Client: The target is an HTH luxR-type domain-containing protein from Bacillaceae: MITLTPKEQEVLQRIAEDKTNNDISEELGISKRTVEHHISSIIRKLNVDSRVGAVVIAIKIGLLHI

The starting antibody Fv, with heavy (HC) and light (LC) chains each numbered sequentially, is: VH: QVQLQESGPGLVKPSETLSLTCTVSGGSIKNLLYYWGWIRQPPGKGLEWIGSILSDLAAYYNPSLKSRVTISVDTSKNQFSLKMNSMTAADTAVYYCARFNFKVKLGKKLVAIVYADYWGQGTLVTVSS VL: QSALTQPPSVSGAPGQRVAISCTGSSANIGGGSHVHWYQQLPRTAPKLLIYGSNKRPSGVPDRFSGSQSGTSASLVITGLQPEDEADYFCQSFENSRMASVFGTGTKVTVL

This is the structural model for those sequences.
């Protein structure tokens, strides 16, 4: 079973909404570097090559809802 | 080149469990581009989606059937299976297995593009006492 | 979950144009989900005819075309041929339930 942390889930949701790292940083009150670290963790956990691929797989397995 | 073939009993007694298997050749059921699904058609009637499975990671079911349906995979045999409990005469139908494309178009709104591109030939299951 | 609504039957003479409607709701077609179409010749399995609203798989003649708008979709057959006599089903997707939804089916009769 693939599990994301609550913060990773919040970051992934905003990627799906087509938001930039700046937008995500401002909305979540965390640094852009921290956003990048969450994105890297998400990509690794979902075994994909990109943030776009992460959104697609997350939708397919039910971690995100469209 | 993908081929799907249903197998299982053609006759089931009322209240018993239907068990069907679909054997996939020419492609892997572990390929996360595709869902593997079951669809049924009562004689002379329309198509009803039963459920679909993404590898061994996630399964989705028709809400009207969810309480009595389980779909599973056997990756070593490249097969997926349907179990449907508590069969009645109303469940008499041709049962098809199918490969579903599941694509997501990203943008301001996420759009799901989900369709069945390869179908098995179908197997008639009759529920009779 | 409701089936998508299609007329039970349509008919036309060879060479004519027929159209098949497919009506859904805001939960499926109206939510932006694409409509797909299947042809089922007598005593055979359904076969993909149109996907992604308006795209034809290889081998499907260009006399078959699809479109969608709002909560509805349409399949048009021009130059109707005797071999087009079949059942036609639309299909969409209900995002909230991750569920495929088929139409009620339309029998096309070639006169």
């Amino acid at each position: 079973m693939i599990t994301l942390t609550p913060k990773e889930q919040e970051v992934l949701q905003r990627i799906a909404e087509d938001k930039t790292n700046n937008d995500i940083s401002e909305e979540l009150g965390i640094s852009k570097r921290t956003v990048e670290h969450h994105i890297s963790s998400i990509i690794r956990k979902l075994n994909v090559d990109s943030r776009v691929g992460a959104v697609v797989i997350a939708i397919k397995i039910g971690l995100l809802h469209i | 080149q993908v081929q799907l073939q249903e197998s299982g009993p053609g006759l089931v007694k009322p209240s018993e469990t239907l068990s069907l298997t679909c054997t996939v050749s020419g492609g892997s059921i572990k390929n996360l581009l595709y869902y593997w699904g079951w669809i049924r058609q009562p004689p002379g009637k329309g198509l009803e989606w039963i459920g679909s499975i993404l590898s061994d990671l996630a399964a989705y079911y028709n809400p009207s059937l969810k309480s009595r349906v389980t779909i599973s995979v056997d990756t070593s045999k490249n097969q997926f299976s349907l179990k449907m409990n508590s069969m009645t005469a109303a469940d008499t139908a041709v049962y098809y297995c199918a490969r579903f494309n599941f694509k997501v178009k990203l943008g301001k709104k996420l759009v799901a593009i989900v369709y069945a591109d390869y179908w098995g030939q179908g197997t008639l299951v009759t529920v009779s006492s | 979950q409701s089936a998508l609504t299609q007329p039970p039957s349509v008919s036309g003479a060879p060479g004519q144009r027929v159209a098949i409607s497919c009506t859904g709701s805001s939960a499926n077609i109206g939510g932006g989900s694409h409509v797909h179409w299947y042809q089922q010749l007598p005593r055979t399995a359904p076969k993909l005819l149109i996907y992604g609203s308006n795209k034809r798989p290889s081998g499907v003649p260009d006399r078959f075309s699809g479109s969608q708008s709002g909560t509805s979709a349409s399949l048009v057959i021009t130059g109707l041929q005797p071999e087009d006599e079949a059942d036609y089903f639309c299909q969409s997707f209900e995002n909230s339930r991750m569920a495929s939804v088929f139409g009620t089916g339309t029998k096309v009769t070639v006169l």

Consultant: All structures and binding outcomes here are computed predictions, not measurements.

Client: Would a variant with HC L54F, L57I and L110A plus LC N95Q outcompete the starting design?

Consultant: Yes, plausibly, and it becomes the parent sequence. In CDR-H2, HC L54 meets only target K60, while the broader phenylalanine also reaches target I57 and I61. HC I57 still touches target I61, and HC A110 and LC Q95 keep target I66. Wider hydrophobic coverage may help, but no mutation is isolated.

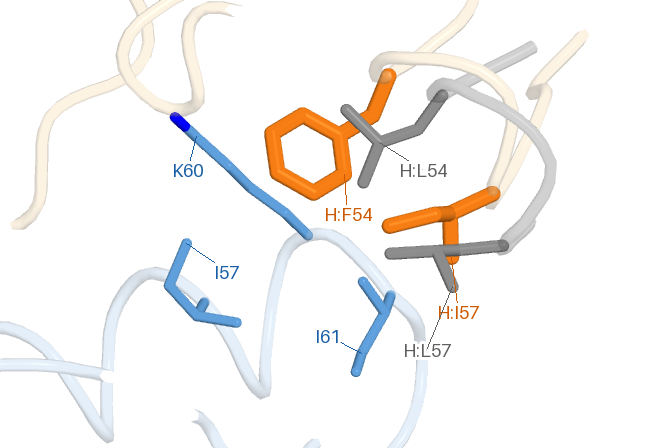
HC L54F and L57I near target I57, K60 and I61, with old side chains gray, new ones orange and target residues blue. Only one of the repeated predictions is pictured each time, with dashes for its possible hydrogen bonds; a bond that most other predictions lack is treated as absent in the text.

Client: Does HC L106Y outperform the parent sequence at binding?

Consultant: No, it is predicted to underperform. This CDR-H3 leucine rests against target A16, D18, V52 and V55. Tyrosine yields no reliable pose, so the cause is unclear. Leucine stays.

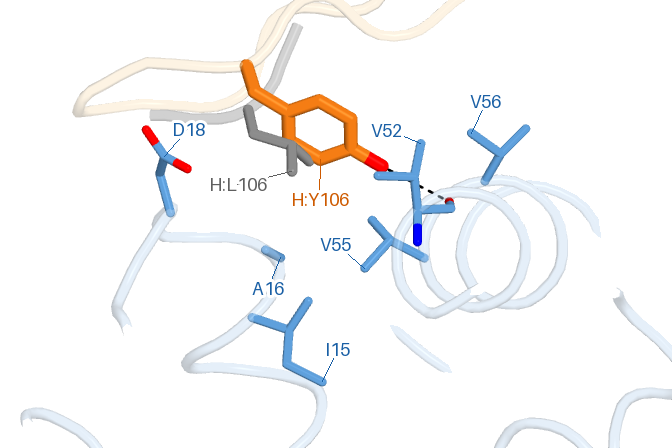
HC L106Y with target A16, D18, V52 and V55.

Client: With HC L32R and Y35S in CDR-H1, does the antibody hold on as well?

Consultant: Yes, far better in the prediction, and both carry forward. Like leucine, HC R32 contacts target I57 and makes a backbone hydrogen bond to K60, but its long, polar side chain adds hydrogen bonds to the target's L46 and N47 backbone. HC S35 gives up tyrosine's packing and hydrogen bond with target K60. Arginine's reach may explain the gain, though the two change together.

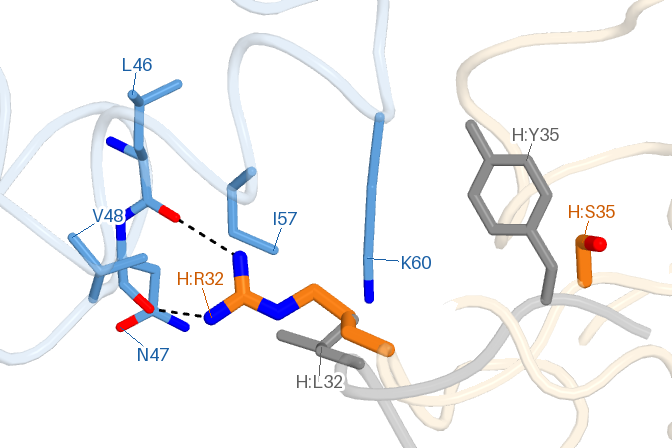
HC L32R and Y35S with target L46, N47, I57 and K60.

Client: Would HC I57Y outcompete the parent sequence?

Consultant: No, plausibly it would lose by a wide margin. Both side chains touch target I61, but with tyrosine, neighboring HC A58 loses that contact, and HC F102 and V104 lose interactions with target K60. The ring may crowd this spot.

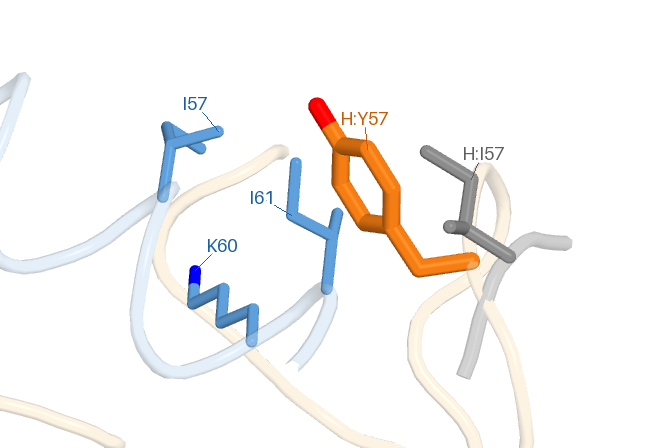
HC I57Y by target I57, K60 and I61, with the old binder laid onto the new pose.

Client: Does HC R32E outperform the parent sequence?

Consultant: No, its predicted binding is weaker. The pose shifts, and glutamate keeps the backbone bond to target K60 but loses L46, N47 and I57. A carboxylate cannot donate hydrogen bonds to backbone carbonyls, which probably matters here.

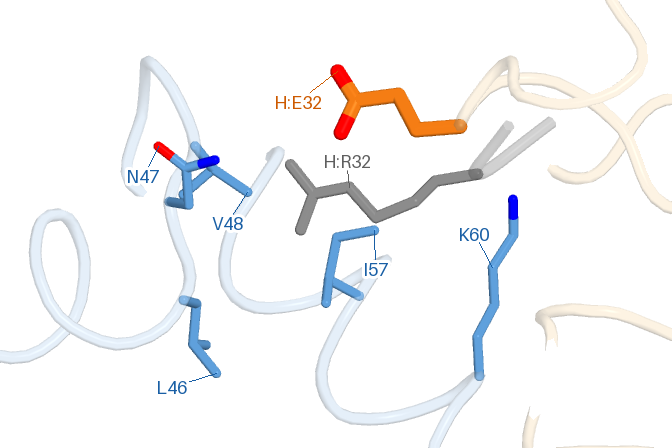
HC R32E with target L46, N47, I57 and K60.

Client: With HC R32Y, F54D, F102I and L106D, does it hold on as well?

Consultant: No, it is expected to hold far less well, and no dependable pose emerges. All four replace contacting residues, including two that put charge where greasy side chains meet target I61, V55 and V56. Burying charge is costly, but the blame cannot be divided.

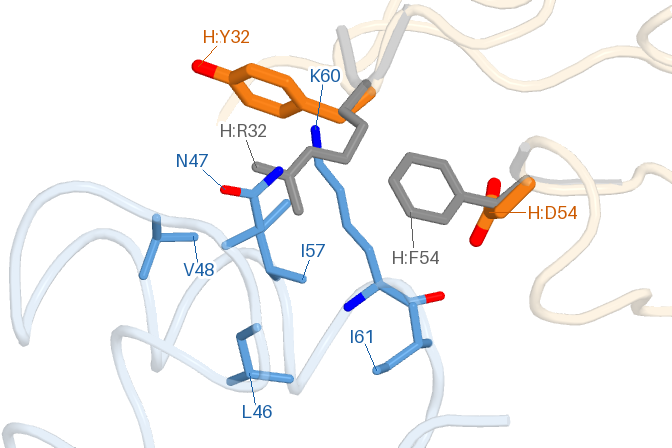
HC R32Y and F54D, laid onto the earlier pose, with target L46, N47, I57, K60 and I61.

Client: Would HC L33K with F102W outcompete the parent sequence?

Consultant: Plausibly not; they look evenly matched. HC 33 only grazes target K60 either way. In CDR-H3, tryptophan keeps packing against target K60 and adds I59, but loses a backbone hydrogen bond, perhaps an even trade. Neither is kept.

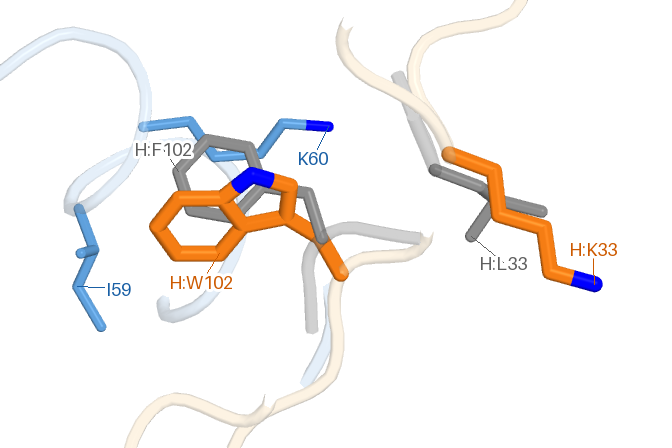
HC F102W and L33K by target I59 and K60, with the old binder laid onto the new pose.

Client: Does HC S35D outperform the parent sequence?

Consultant: Yes, it is predicted to, and it becomes the new parent sequence. Serine has no lasting contact, whereas aspartate lies against target K60 and forms a salt bridge with it. That charge pairing likely outweighs the contacts that HC R32 and I57 give up.

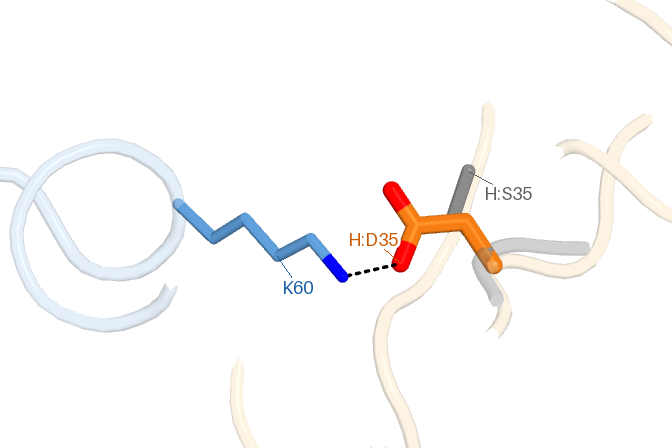
HC S35D by target K60, with the old binder laid onto the new pose.

Client: With HC K30L, does it hold on as well?

Consultant: Yes, about as well in the prediction. Neither side chain at this CDR-H1 position engages the target steadily, which probably explains the tie. Lysine stays.

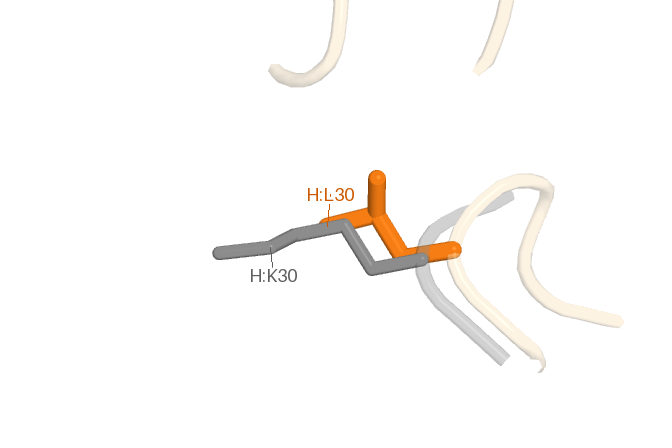
HC K30L, with no target residue close enough to draw.

Client: Would HC R32Q, L33Y, Y34N and F54Y together outcompete the parent sequence?

Consultant: Plausibly not; they look level. HC Q32 trades arginine's bond to the target L46 backbone for one to target D49, which HC Y33 also hydrogen-bonds. HC 34 remains peripheral, and HC Y54 preserves the ring contacts with target I57 and K60. The new bonds may replace the old one, but this step is not adopted.

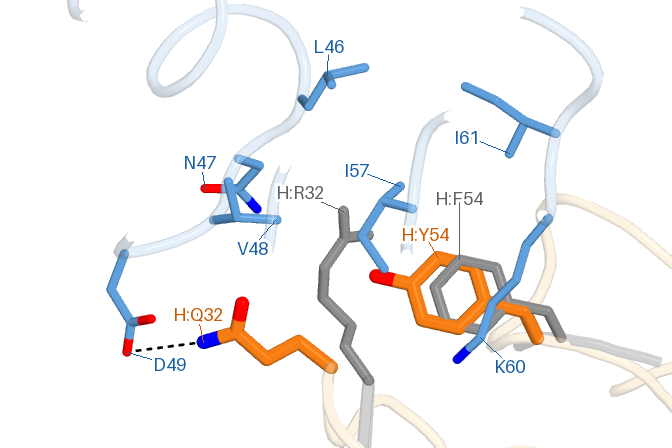
HC R32Q and F54Y with target L46, D49, I57 and K60.

Client: Does HC L33Q with F102Y outperform the parent sequence?

Consultant: No, they are predicted to perform alike. HC Q33 gains a backbone hydrogen bond to target K60, while HC Y102 keeps K60 but loses target I59. These may offset each other, and the parent sequence stands.

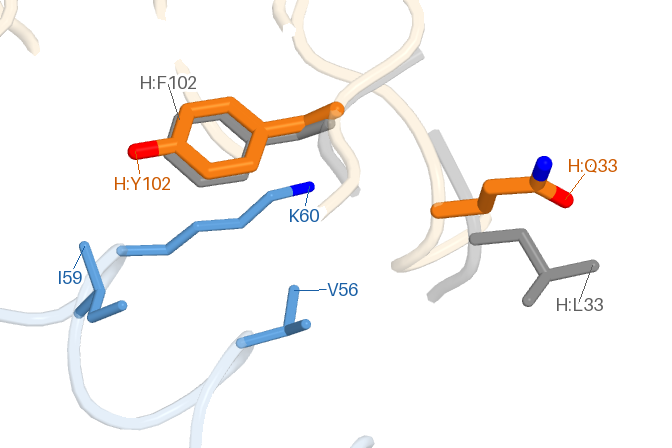
HC F102Y and L33Q with target V56, I59 and K60.

Client: With HC L33G, Y34M, D35N and G107S, does it hold on as well?

Consultant: No, the modelled hold is far weaker, in a different pose. Neutral asparagine forfeits the salt bridge to target K60, and serine in CDR-H3 loses glycine's backbone bond to target A16. HC 33 and 34 only brush K60. Either loss could contribute, as could altered loop shape.

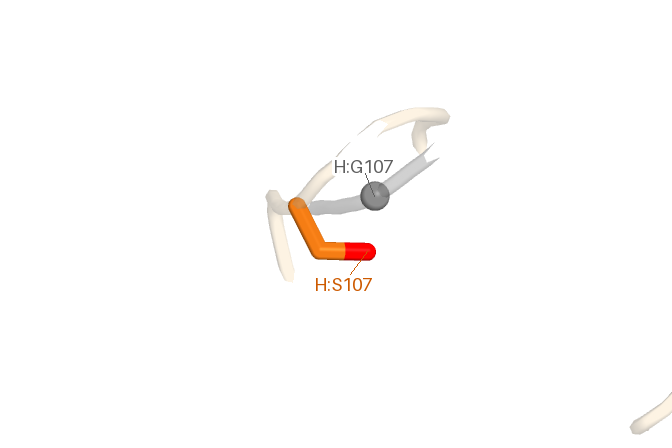
HC G107S, with the old binder laid onto the new pose and no target residue close enough to draw.

Client: Would HC R32V with LC M98I outcompete the parent sequence?

Consultant: No, plausibly it would lose badly. Short, nonpolar valine cannot replace arginine's bond to the target L46 backbone. In CDR-L3, flexible methionine lies against target I59, which branched isoleucine hardly reaches. Both losses may count.

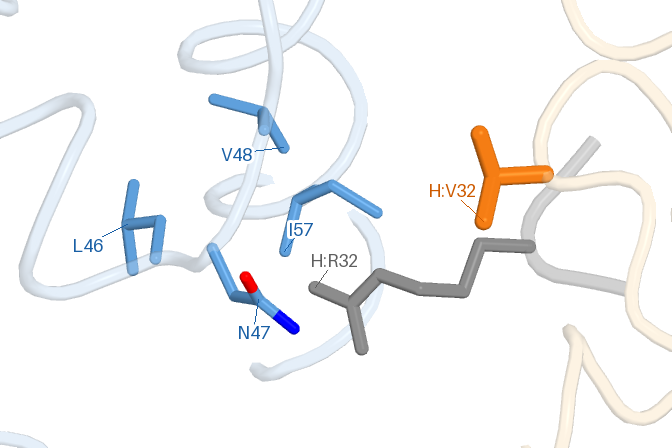
HC R32V with target L46, N47, V48 and I57.

Client: Does HC Y34R with L106Y outperform the parent sequence?

Consultant: No, it is predicted to underperform heavily. HC 34 loses its faint touch on target K60, and HC V104 loses target I59. Yet HC Y106 keeps leucine's contacts and adds a hydrogen bond to the target V52 backbone, so contacts explain the drop poorly. L106Y also loses alone in the earlier step, suggesting that it contributes.

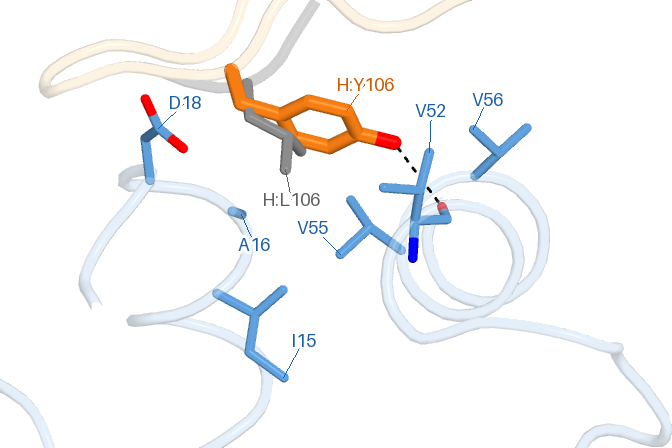
HC L106Y with target A16, D18, V52 and V55.

Client: With HC A58E and A112Y, does it hold on as well?

Consultant: No, far less well by prediction. Glutamate abandons alanine's contact with target I61, and tyrosine in CDR-H3 loses a slight touch on target I66. The pose shifts, costing HC R32 its bond to target L46. Added bulk or charge beside these hydrophobic residues may be responsible.

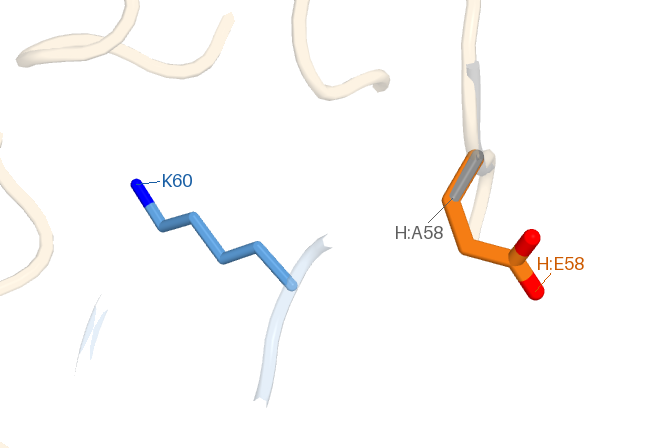
HC A58E near target K60, with the old binder laid onto the new pose.

Client: Which design is best overall?

Consultant: The one from the HC S35D step, predicted to bind far better than the start. Relative to that start, it carries HC L32R, Y35D, L54F, L57I and L110A, plus LC N95Q: VH: QVQLQESGPGLVKPSETLSLTCTVSGGSIKNRLYDWGWIRQPPGKGLEWIGSIFSDIAAYYNPSLKSRVTISVDTSKNQFSLKMNSMTAADTAVYYCARFNFKVKLGKKAVAIVYADYWGQGTLVTVSS VL: QSALTQPPSVSGAPGQRVAISCTGSSANIGGGSHVHWYQQLPRTAPKLLIYGSNKRPSGVPDRFSGSQSGTSASLVITGLQPEDEADYFCQSFEQSRMASVFGTGTKVTVL

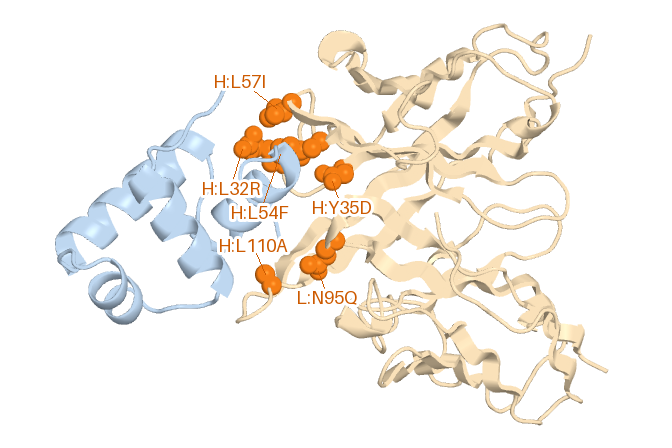
The final complex, with the target pale blue, the binder pale orange and side chains differing from the start as orange spheres.

Client: What does this target want from a binder?

Consultant: The predictions favor a charge partner for target K60, set amid hydrophobic packing. Aspartate at HC 35 supplies it and is the only gain traced to a single mutation. HC 32 seems to want a long hydrogen-bond donor, with arginine reaching the target L46 backbone. Aromatic rings at HC 54 and 102 cover target I57, I59 and K60.

The models also favor keeping HC V104 and L106 against target V52, V55 and V56, HC G107 beside target A16, and compact nonpolar residues at HC 57 and 58 near target I61. LC M98 meets target I59, while HC A110 and LC Q95 meet target I66.

They argue against tyrosine at HC 57 or 106 and glutamate at HC 32. Less certainly, since these come in combinations, they disfavor neutralizing HC D35, valine at HC 32 and acidic residues on the hydrophobic patch.